The target is a nucleotidyltransferase from Actinomycetota: MSSHALERRDAARLTHIVGACERIEHYCSTGRSSLDDHRTYDAVLHCLTVIGEALGALSDDAYARLGSVPANIPKAQRNLIVHEYWRVDPEIIWATVERAIPALRVDATAALGT

The starting design is a 78-residue minibinder: ERLFEFEWGNYRFYIDRVEEDGRRYYRLTAYDEDTGELVEVARVEYDEDERRYRLYPINSSEEYAPYRDFFLLLFLLQ

In silico complex, binder last:
Amino acid sequence: MSSHALERRDAARLTHIVGACERIEHYCSTGRSSLDDHRTYDAVLHCLTVIGEALGALSDDAYARLGSVPANIPKAQRNLIVHEYWRVDPEIIWATVERAIPALRVDATAALGT
Amino acid sequence: ERLFEFEWGNYRFYIDRVEEDGRRYYRLTAYDEDTGELVEVARVEYDEDERRYRLYPINSSEEYAPYRDFFLLLFLLQ
Repeated sequence: MSSHALERRDAARLTHIVGACERIEHYCSTGRSSLDDHRTYDAVLHCLTVIGEALGALSDDAYARLGSVPANIPKAQRNLIVHEYWRVDPEIIWATVERAIPALRVDATAALGT
Repeated sequence: ERLFEFEWGNYRFYIDRVEEDGRRYYRLTAYDEDTGELVEVARVEYDEDERRYRLYPINSSEEYAPYRDFFLLLFLLQ
């Protein structure tokens, strides 16, 4: 704990999160209109799935390192929101891409570096 | 139905699933520990006619932006 050692499985999950965030930011680099391309849209949704699975699998200690998420949310509650993303307004996806994804990338990168 | 609550910054947040008047939505509410004020920050509502979830940014103040962003992220993740 005092060494801030990160379990190997958690480091792998955080690495997957960083990579998926980076891909989303790249795919959407020209702005909101990126999501009008169906291939880009599907690629973004896939990356969100990767992020969700990795976040759900993190230990509580690793999850707590992410400064842009509340440290006290139990693992079982991290995915209580309905995940029918094919039923969401693309503006919800864009809001996430625009703000939450860069913030999560920064946090996950920091968690790996410490 | 209260799905969960958490503390972040100077707020206590609540995420609820609500069904009323034939409407279904998820609501993020902030309780300001300093003022005692309870503020609805955002909703994601299921639109039965369009058969999809839509964002209603009830309070779009930048003060709430990080919390609104987290709410939307949780909504999209499994």

The site combines helices and loops. The binder's first strand lies against target S68, V69, P70 and I73, while its fifth strand forms backbone hydrogen bonds with target R87 and D89. Its helix covers a largely nonpolar surface that includes target I51, V88, I92 and I93.

All structures and binding outcomes here are computed predictions, with no experimental measurement behind them. Each variant is made from and compared with the baseline, the best design so far. Residues belong to the binder unless marked as the target's.

## Variant 1

What does L to P at position 77 do?

Result: A large predicted gain, and a new baseline. At the helix's end, leucine touches target I51 and G52, whereas proline meets target L48. Nearby contacts rearrange too, with L76 leaving target I92. Proline restricts the backbone and may reseat the helix tip, but the contacts alone do not explain the gain.

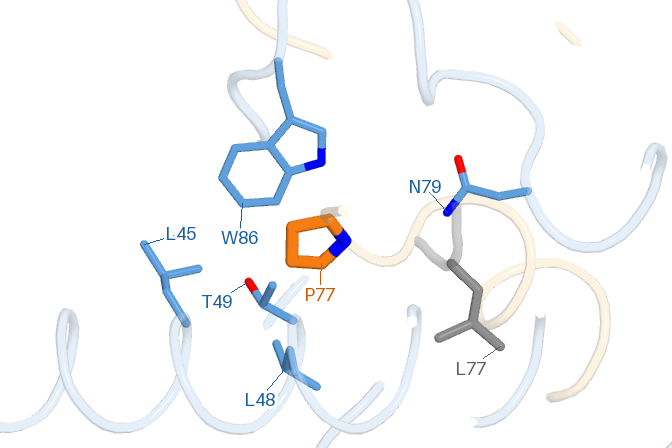
L to P at position 77 near target L48 and N79, with the old side chain gray, the new one orange and target residues blue. Throughout, dashed lines are the polar contacts of just the one model drawn; only those that persist from model to model count as bonds in the text.

## Variant 2

What follows from F to A at position 4, L to I at 55 and D to A at 69?

Result: Binding is predicted to weaken greatly. The alanines give up most packing against target I73 and Q77 and the salt bridge to target R99. The binder shifts, and new backbone hydrogen bonds from I55 apparently cannot compensate.

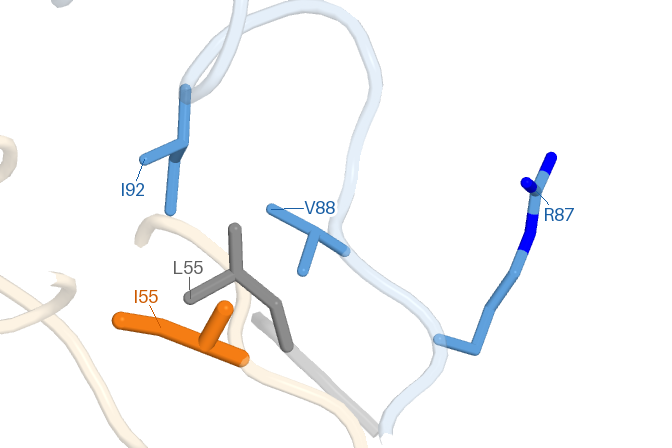
L to I at position 55 beside target R87, V88 and I92.

## Variant 3

How do D to E at position 69, L to A at 74 and Q to Y at 78 fare?

Result: A large predicted loss. In the baseline, these positions reach target R99, L80 and N79, respectively. The variant cannot be placed reliably, so the cause stays open.

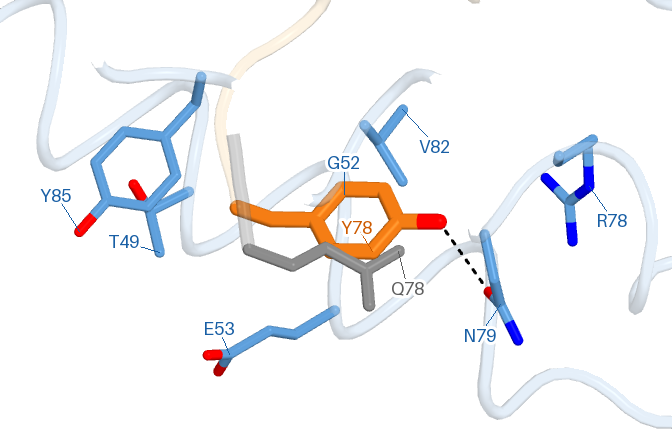
Q to Y at position 78 near target G52, R78 and N79.

## Variant 4

What about R to N at position 52, D to W at 69 and P to W at 77?

Result: Predicted binding falls sharply. Tryptophan cannot keep D69's salt bridge to target R99, and it may crowd target L48 where proline fits. With no dependable pose, both explanations are tentative.

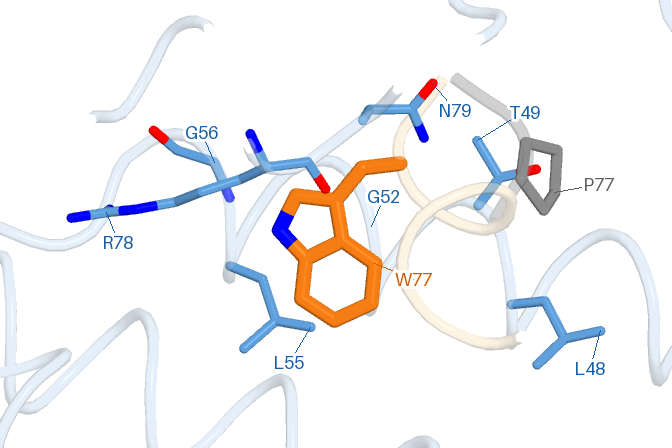
P to W at position 77 near target L48, G52 and N79.

## Variant 5

What comes of R to W at position 51, L to M at 55 and F to I at 75?

Result: The set is predicted to weaken binding substantially. Beforehand, R51 grazes target R87, L55 meets target I92, and F75 rests on target L80 and I81. The new placement is too uncertain to show which contacts suffer.

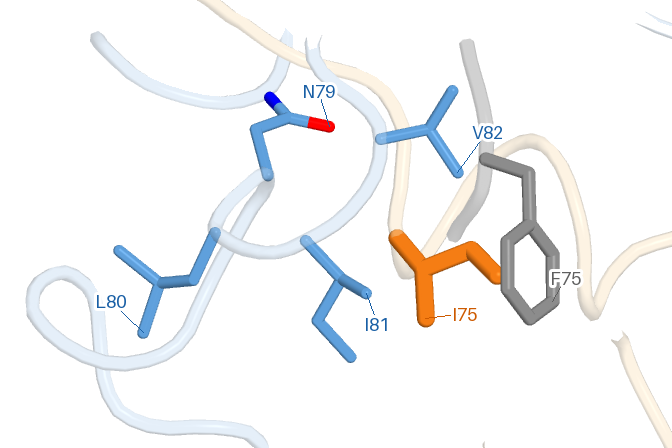
F to I at position 75 beside target L80 and I81.

## Variant 6

How does binding respond to V to I at position 44, F to V at 70 and L to P at 72?

Result: The predicted loss is large, and no reliable pose emerges. Valine may be too short to replace F70 against target V69, P70 and I73. Proline within the helix could also disturb its backbone hydrogen bonds.

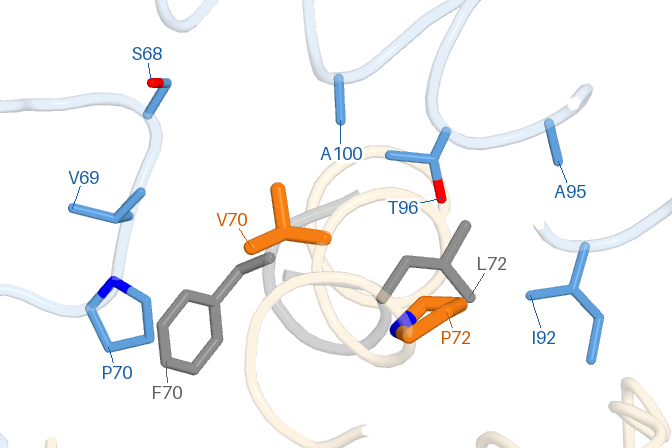
F to V at position 70 and L to P at 72, with target V69, P70 and A95.

## Variant 7

What happens with L to M at position 3, R to S at 52 and F to W at 70?

Result: A large predicted loss. W70 keeps the old ring's partners and adds target L55, but the binder moves. Position 52 trades target R87, V88 and D89 for target W86, and Y53 loses its backbone bond to target D89. Disturbed strand pairing may outweigh the added packing.

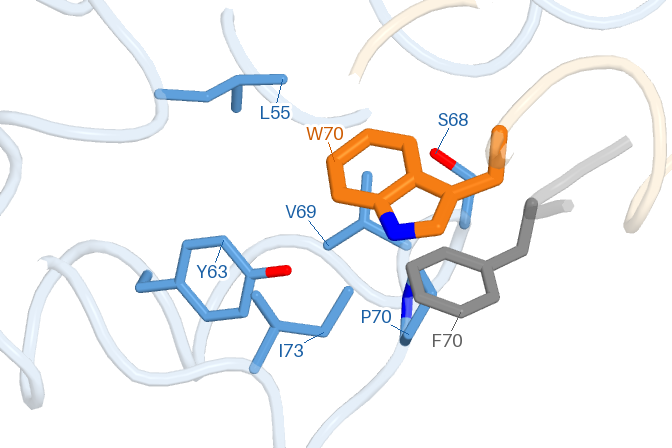
F to W at position 70 among target L55, V69, P70 and I73.

## Variant 8

What do L to F at position 3, F to Y at 4 and R to E at 51 bring?

Result: They are predicted to weaken binding markedly. Y4 hydrogen-bonds to the backbone of target Q77 but lacks F4's contact with target I73. F3 reaches target I81 as Y53 leaves it. The new polar bond may not repay the lost nonpolar packing.

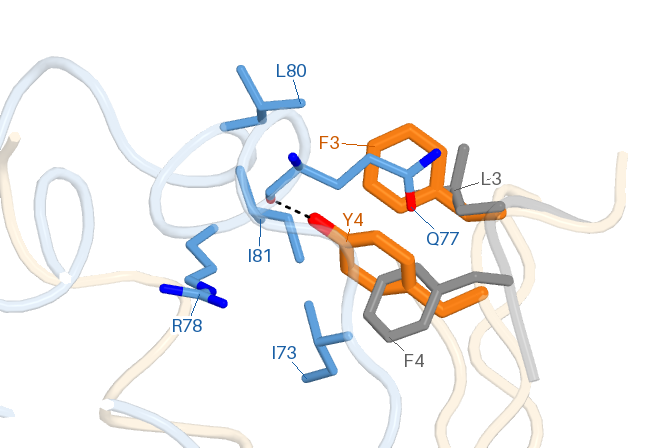
F to Y at position 4 and L to F at 3, with target I73, Q77 and I81.

## Variant 9

How about Y to F at position 53, R to E at 54 and L to M at 76?

Result: Predicted binding drops steeply. R54 forms a salt bridge with target D89, so glutamate could put like charges together. That remains an inference, since the variant has no trustworthy pose.

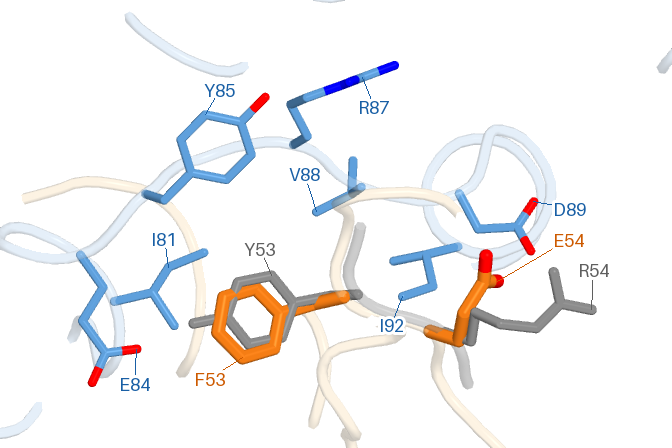
Y to F at position 53 and R to E at 54, with target R87, V88 and D89.

## Variant 10

What is the effect of E to M at position 1, F to L at 4 and P to T at 77?

Result: A predicted gain, and all three join the baseline. T77 keeps proline's contact with target L48 and adds target I51 and G52. L4 retains target I73 and Q77 while adding target L80. M1 has no lasting contact, so broader packing at the other two positions is the likelier explanation.

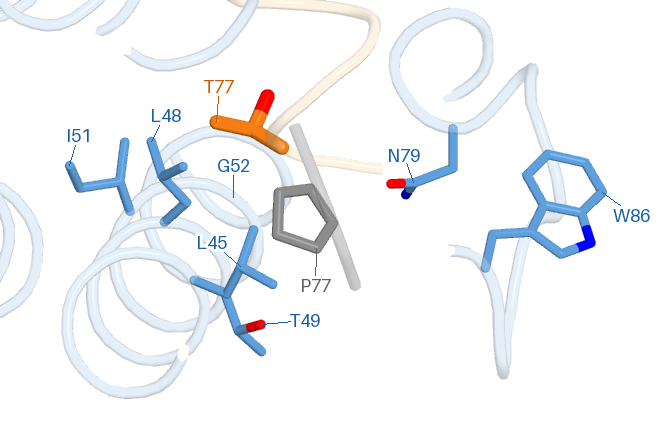
P to T at position 77 beside target L48, I51 and G52.

## Variant 11

Where do R to F at position 54, L to H at 76 and Q to I at 78 lead?

Result: To a large predicted loss. F54 cannot form the salt bridge to target D89, and I78 loses glutamine's hydrogen bonds to the backbone of target R78, L80 and I81. H76 gains a bond to target T96 but puts a polar ring among nonpolar side chains, probably at a cost.

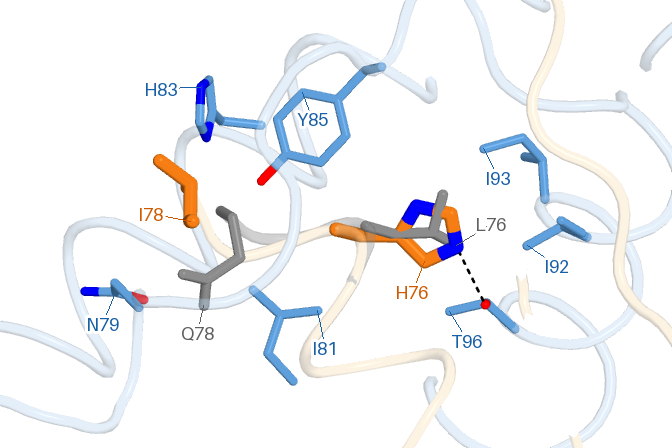
L to H at position 76 and Q to I at 78, with target I81, H83, I92 and T96.

## Variant 12

Do L to M at position 3, L to I at 55 and L to M at 73 change anything?

Result: Binding is predicted to weaken. Each position keeps its partner, and M73 adds target A100. However, F75 leaves target V88 and T77 leaves target I51, suggesting that conservative mutations can unsettle neighboring packing.

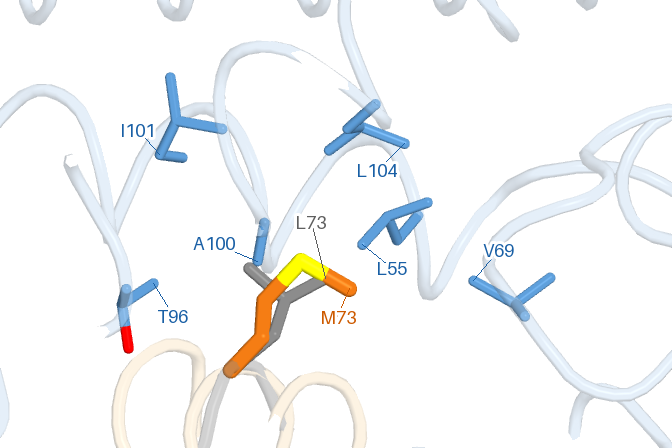
L to M at position 73 near target T96 and A100.

## Variant 13

What follows from F to Y at position 6, R to W at 52 and L to Y at 74?

Result: The trio is predicted to strengthen binding and is carried forward. W52's broad ring retains target R87, V88 and D89 and adds target P90. Where L74 only brushes target R78, Y74 rests against it and hydrogen-bonds to the backbone of target Q77. Y6 stays on target P70. The additions may offset the loss of R54's salt bridge.

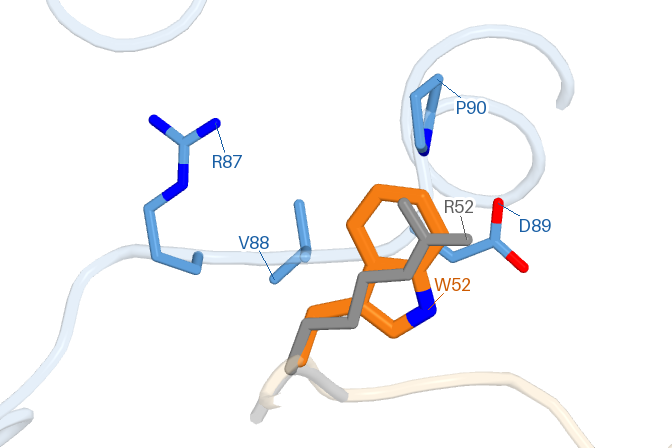
R to W at position 52 beside target R87, V88, D89 and P90.

## Variant 14

How do A to I at position 42, V to L at 44 and L to M at 55 fare?

Result: A predicted gain makes this the baseline. The longer L44 settles against target I92, which valine only grazes, and M55 keeps leucine's contact there. I42 has no stable target partner. Fuller coverage of target I92 may help, as may R54's restored salt bridge to target D89.

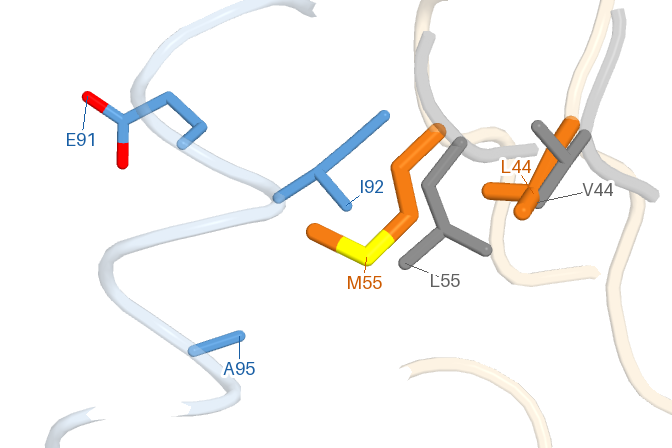
L to M at position 55 and V to L at 44, with target E91, I92 and A95.

## Variant 15

What happens with L to F at position 4, L to V at 44 and Y to R at 53?

Result: Binding is predicted to weaken greatly. Position 4 loses target I73, and V44 largely withdraws from target I92. R53 preserves the backbone bonds to target R87 and D89, so reduced packing seems a likelier cause than lost strand pairing.

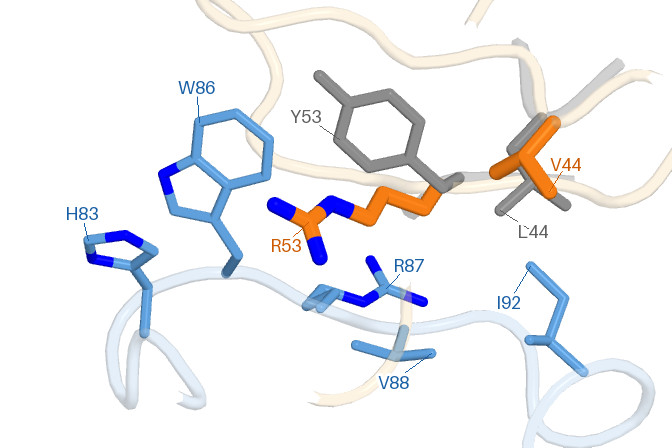
Y to R at position 53 and L to V at 44, with target W86, R87 and I92.

## Variant 16

What about L to F at position 3, Y to M at 53 and A to L at 65?

Result: A large predicted loss. M53 touches more of the target than tyrosine does, and L65 reaches target R99. Yet position 3 leaves target I81, L4 leaves target Q77, and W52 leaves target V88 and D89. The new contacts may displace more useful ones.

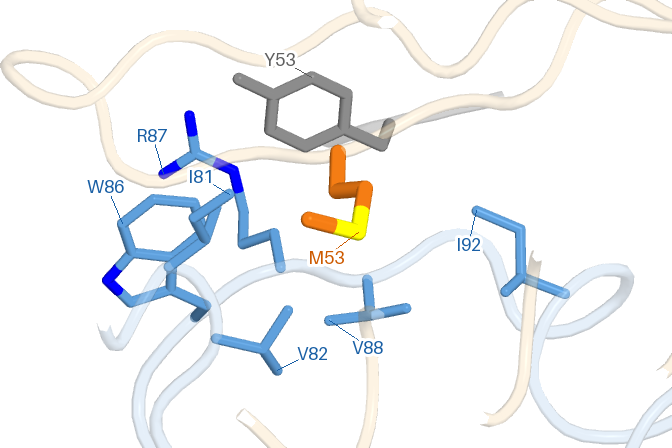
Y to M at position 53 among target I81, V82, W86, V88 and I92.

## Variant 17

What comes of L to F at position 4, L to V at 44 and F to L at 70?

Result: Predicted binding is much weaker. L70 keeps target P70 but loses the ring's reach to target V69 and I73. Position 4 drops target Q77, and V44 only skims target I92. Thinner packing across these patches probably contributes.

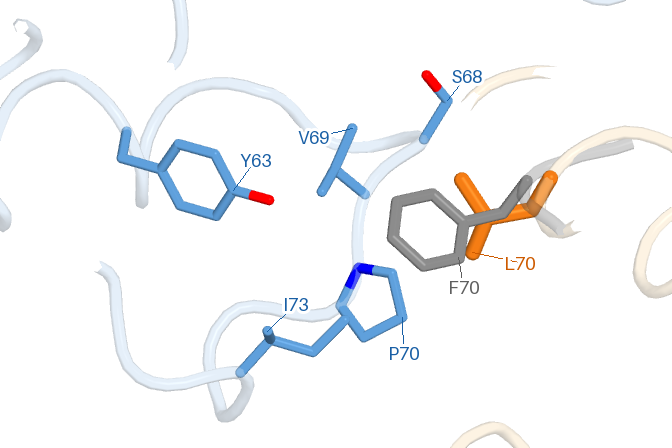
F to L at position 70 near target V69, P70 and I73.

## Variant 18

How does binding respond to F to A at position 70, L to M at 76 and T to I at 77?

Result: With a predicted loss. A70 holds none of phenylalanine's contacts, M76 loses target I93, and I77 keeps target G52 without target L48 or I51. The helix appears to fit less closely at all three positions.

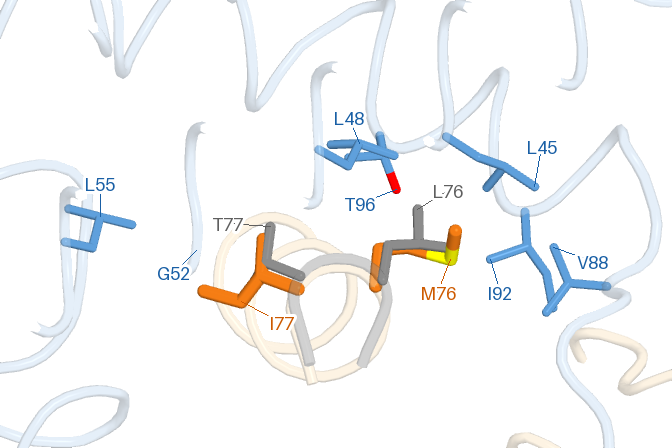
L to M at position 76 and T to I at 77, with target L48, G52, V88 and I92.

## Variant 19

What do L to V at position 3, F to I at 75 and L to F at 76 bring?

Result: The predicted loss is large. V3 loses target I81, while I75 and F76 keep their predecessors' partners. Hydrogen bonds from Y74 and Q78 to the backbone of target L80 and I81 disappear, perhaps because the reshaped helix surface sits differently.

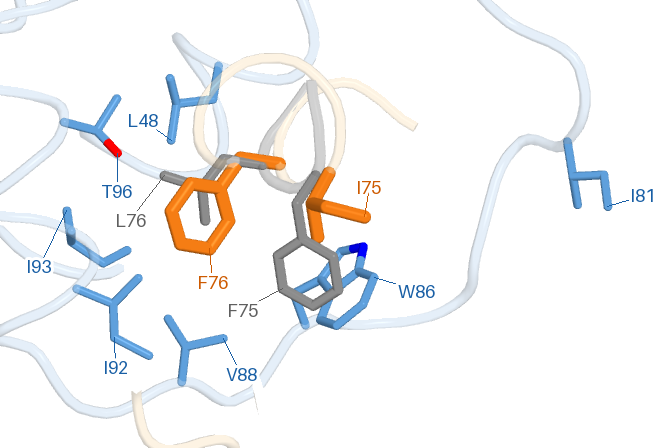
L to F at position 76 and F to I at 75, with target L48, W86, V88 and I92.

## The resulting design

Variant 14 is the best overall, with a large predicted gain over the start. It carries M1, L4, Y6, I42, L44, W52, M55, Y74 and T77.

Its sequence is: MRLLEYEWGNYRFYIDRVEEDGRRYYRLTAYDEDTGELVEVIRLEYDEDERWYRMYPINSSEEYAPYRDFFLLYFLTQ

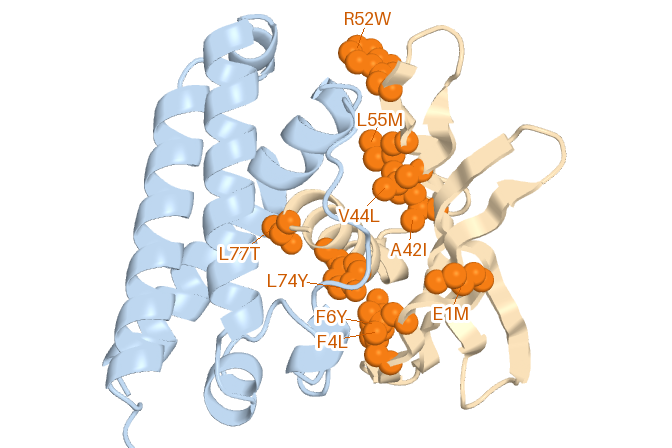
The whole final complex, with the target pale blue, the binder pale orange and side chains that differ from the start as orange spheres.

## What this target wants

Most mutations come in groups, so preferences at single positions are inferences. The predictions favor closely fitted nonpolar packing: L76 against target L48, V88, I92, I93 and T96, with compact T77 beside it, and L44 and M55 on target I92. Aromatic Y6, W8 and F70 gather around target P70, while L3 and L4 reach target I81 and I73, respectively.

They also favor specific polar links. Y53 pairs its backbone with target R87 and D89, next to the broad ring of W52. Positive R54 faces target D89, and negative D69 faces target R99. Y74 and Q78 offer side-chain hydrogen bonds to the target's backbone.

The predictions argue against removing those charges, putting small polar residues at position 52, or placing proline at 72, within the helix. Every variant replacing L3, Y53, F70, F75, L76 or Q78 also brings a predicted loss, even when the new side chain adds contacts of its own.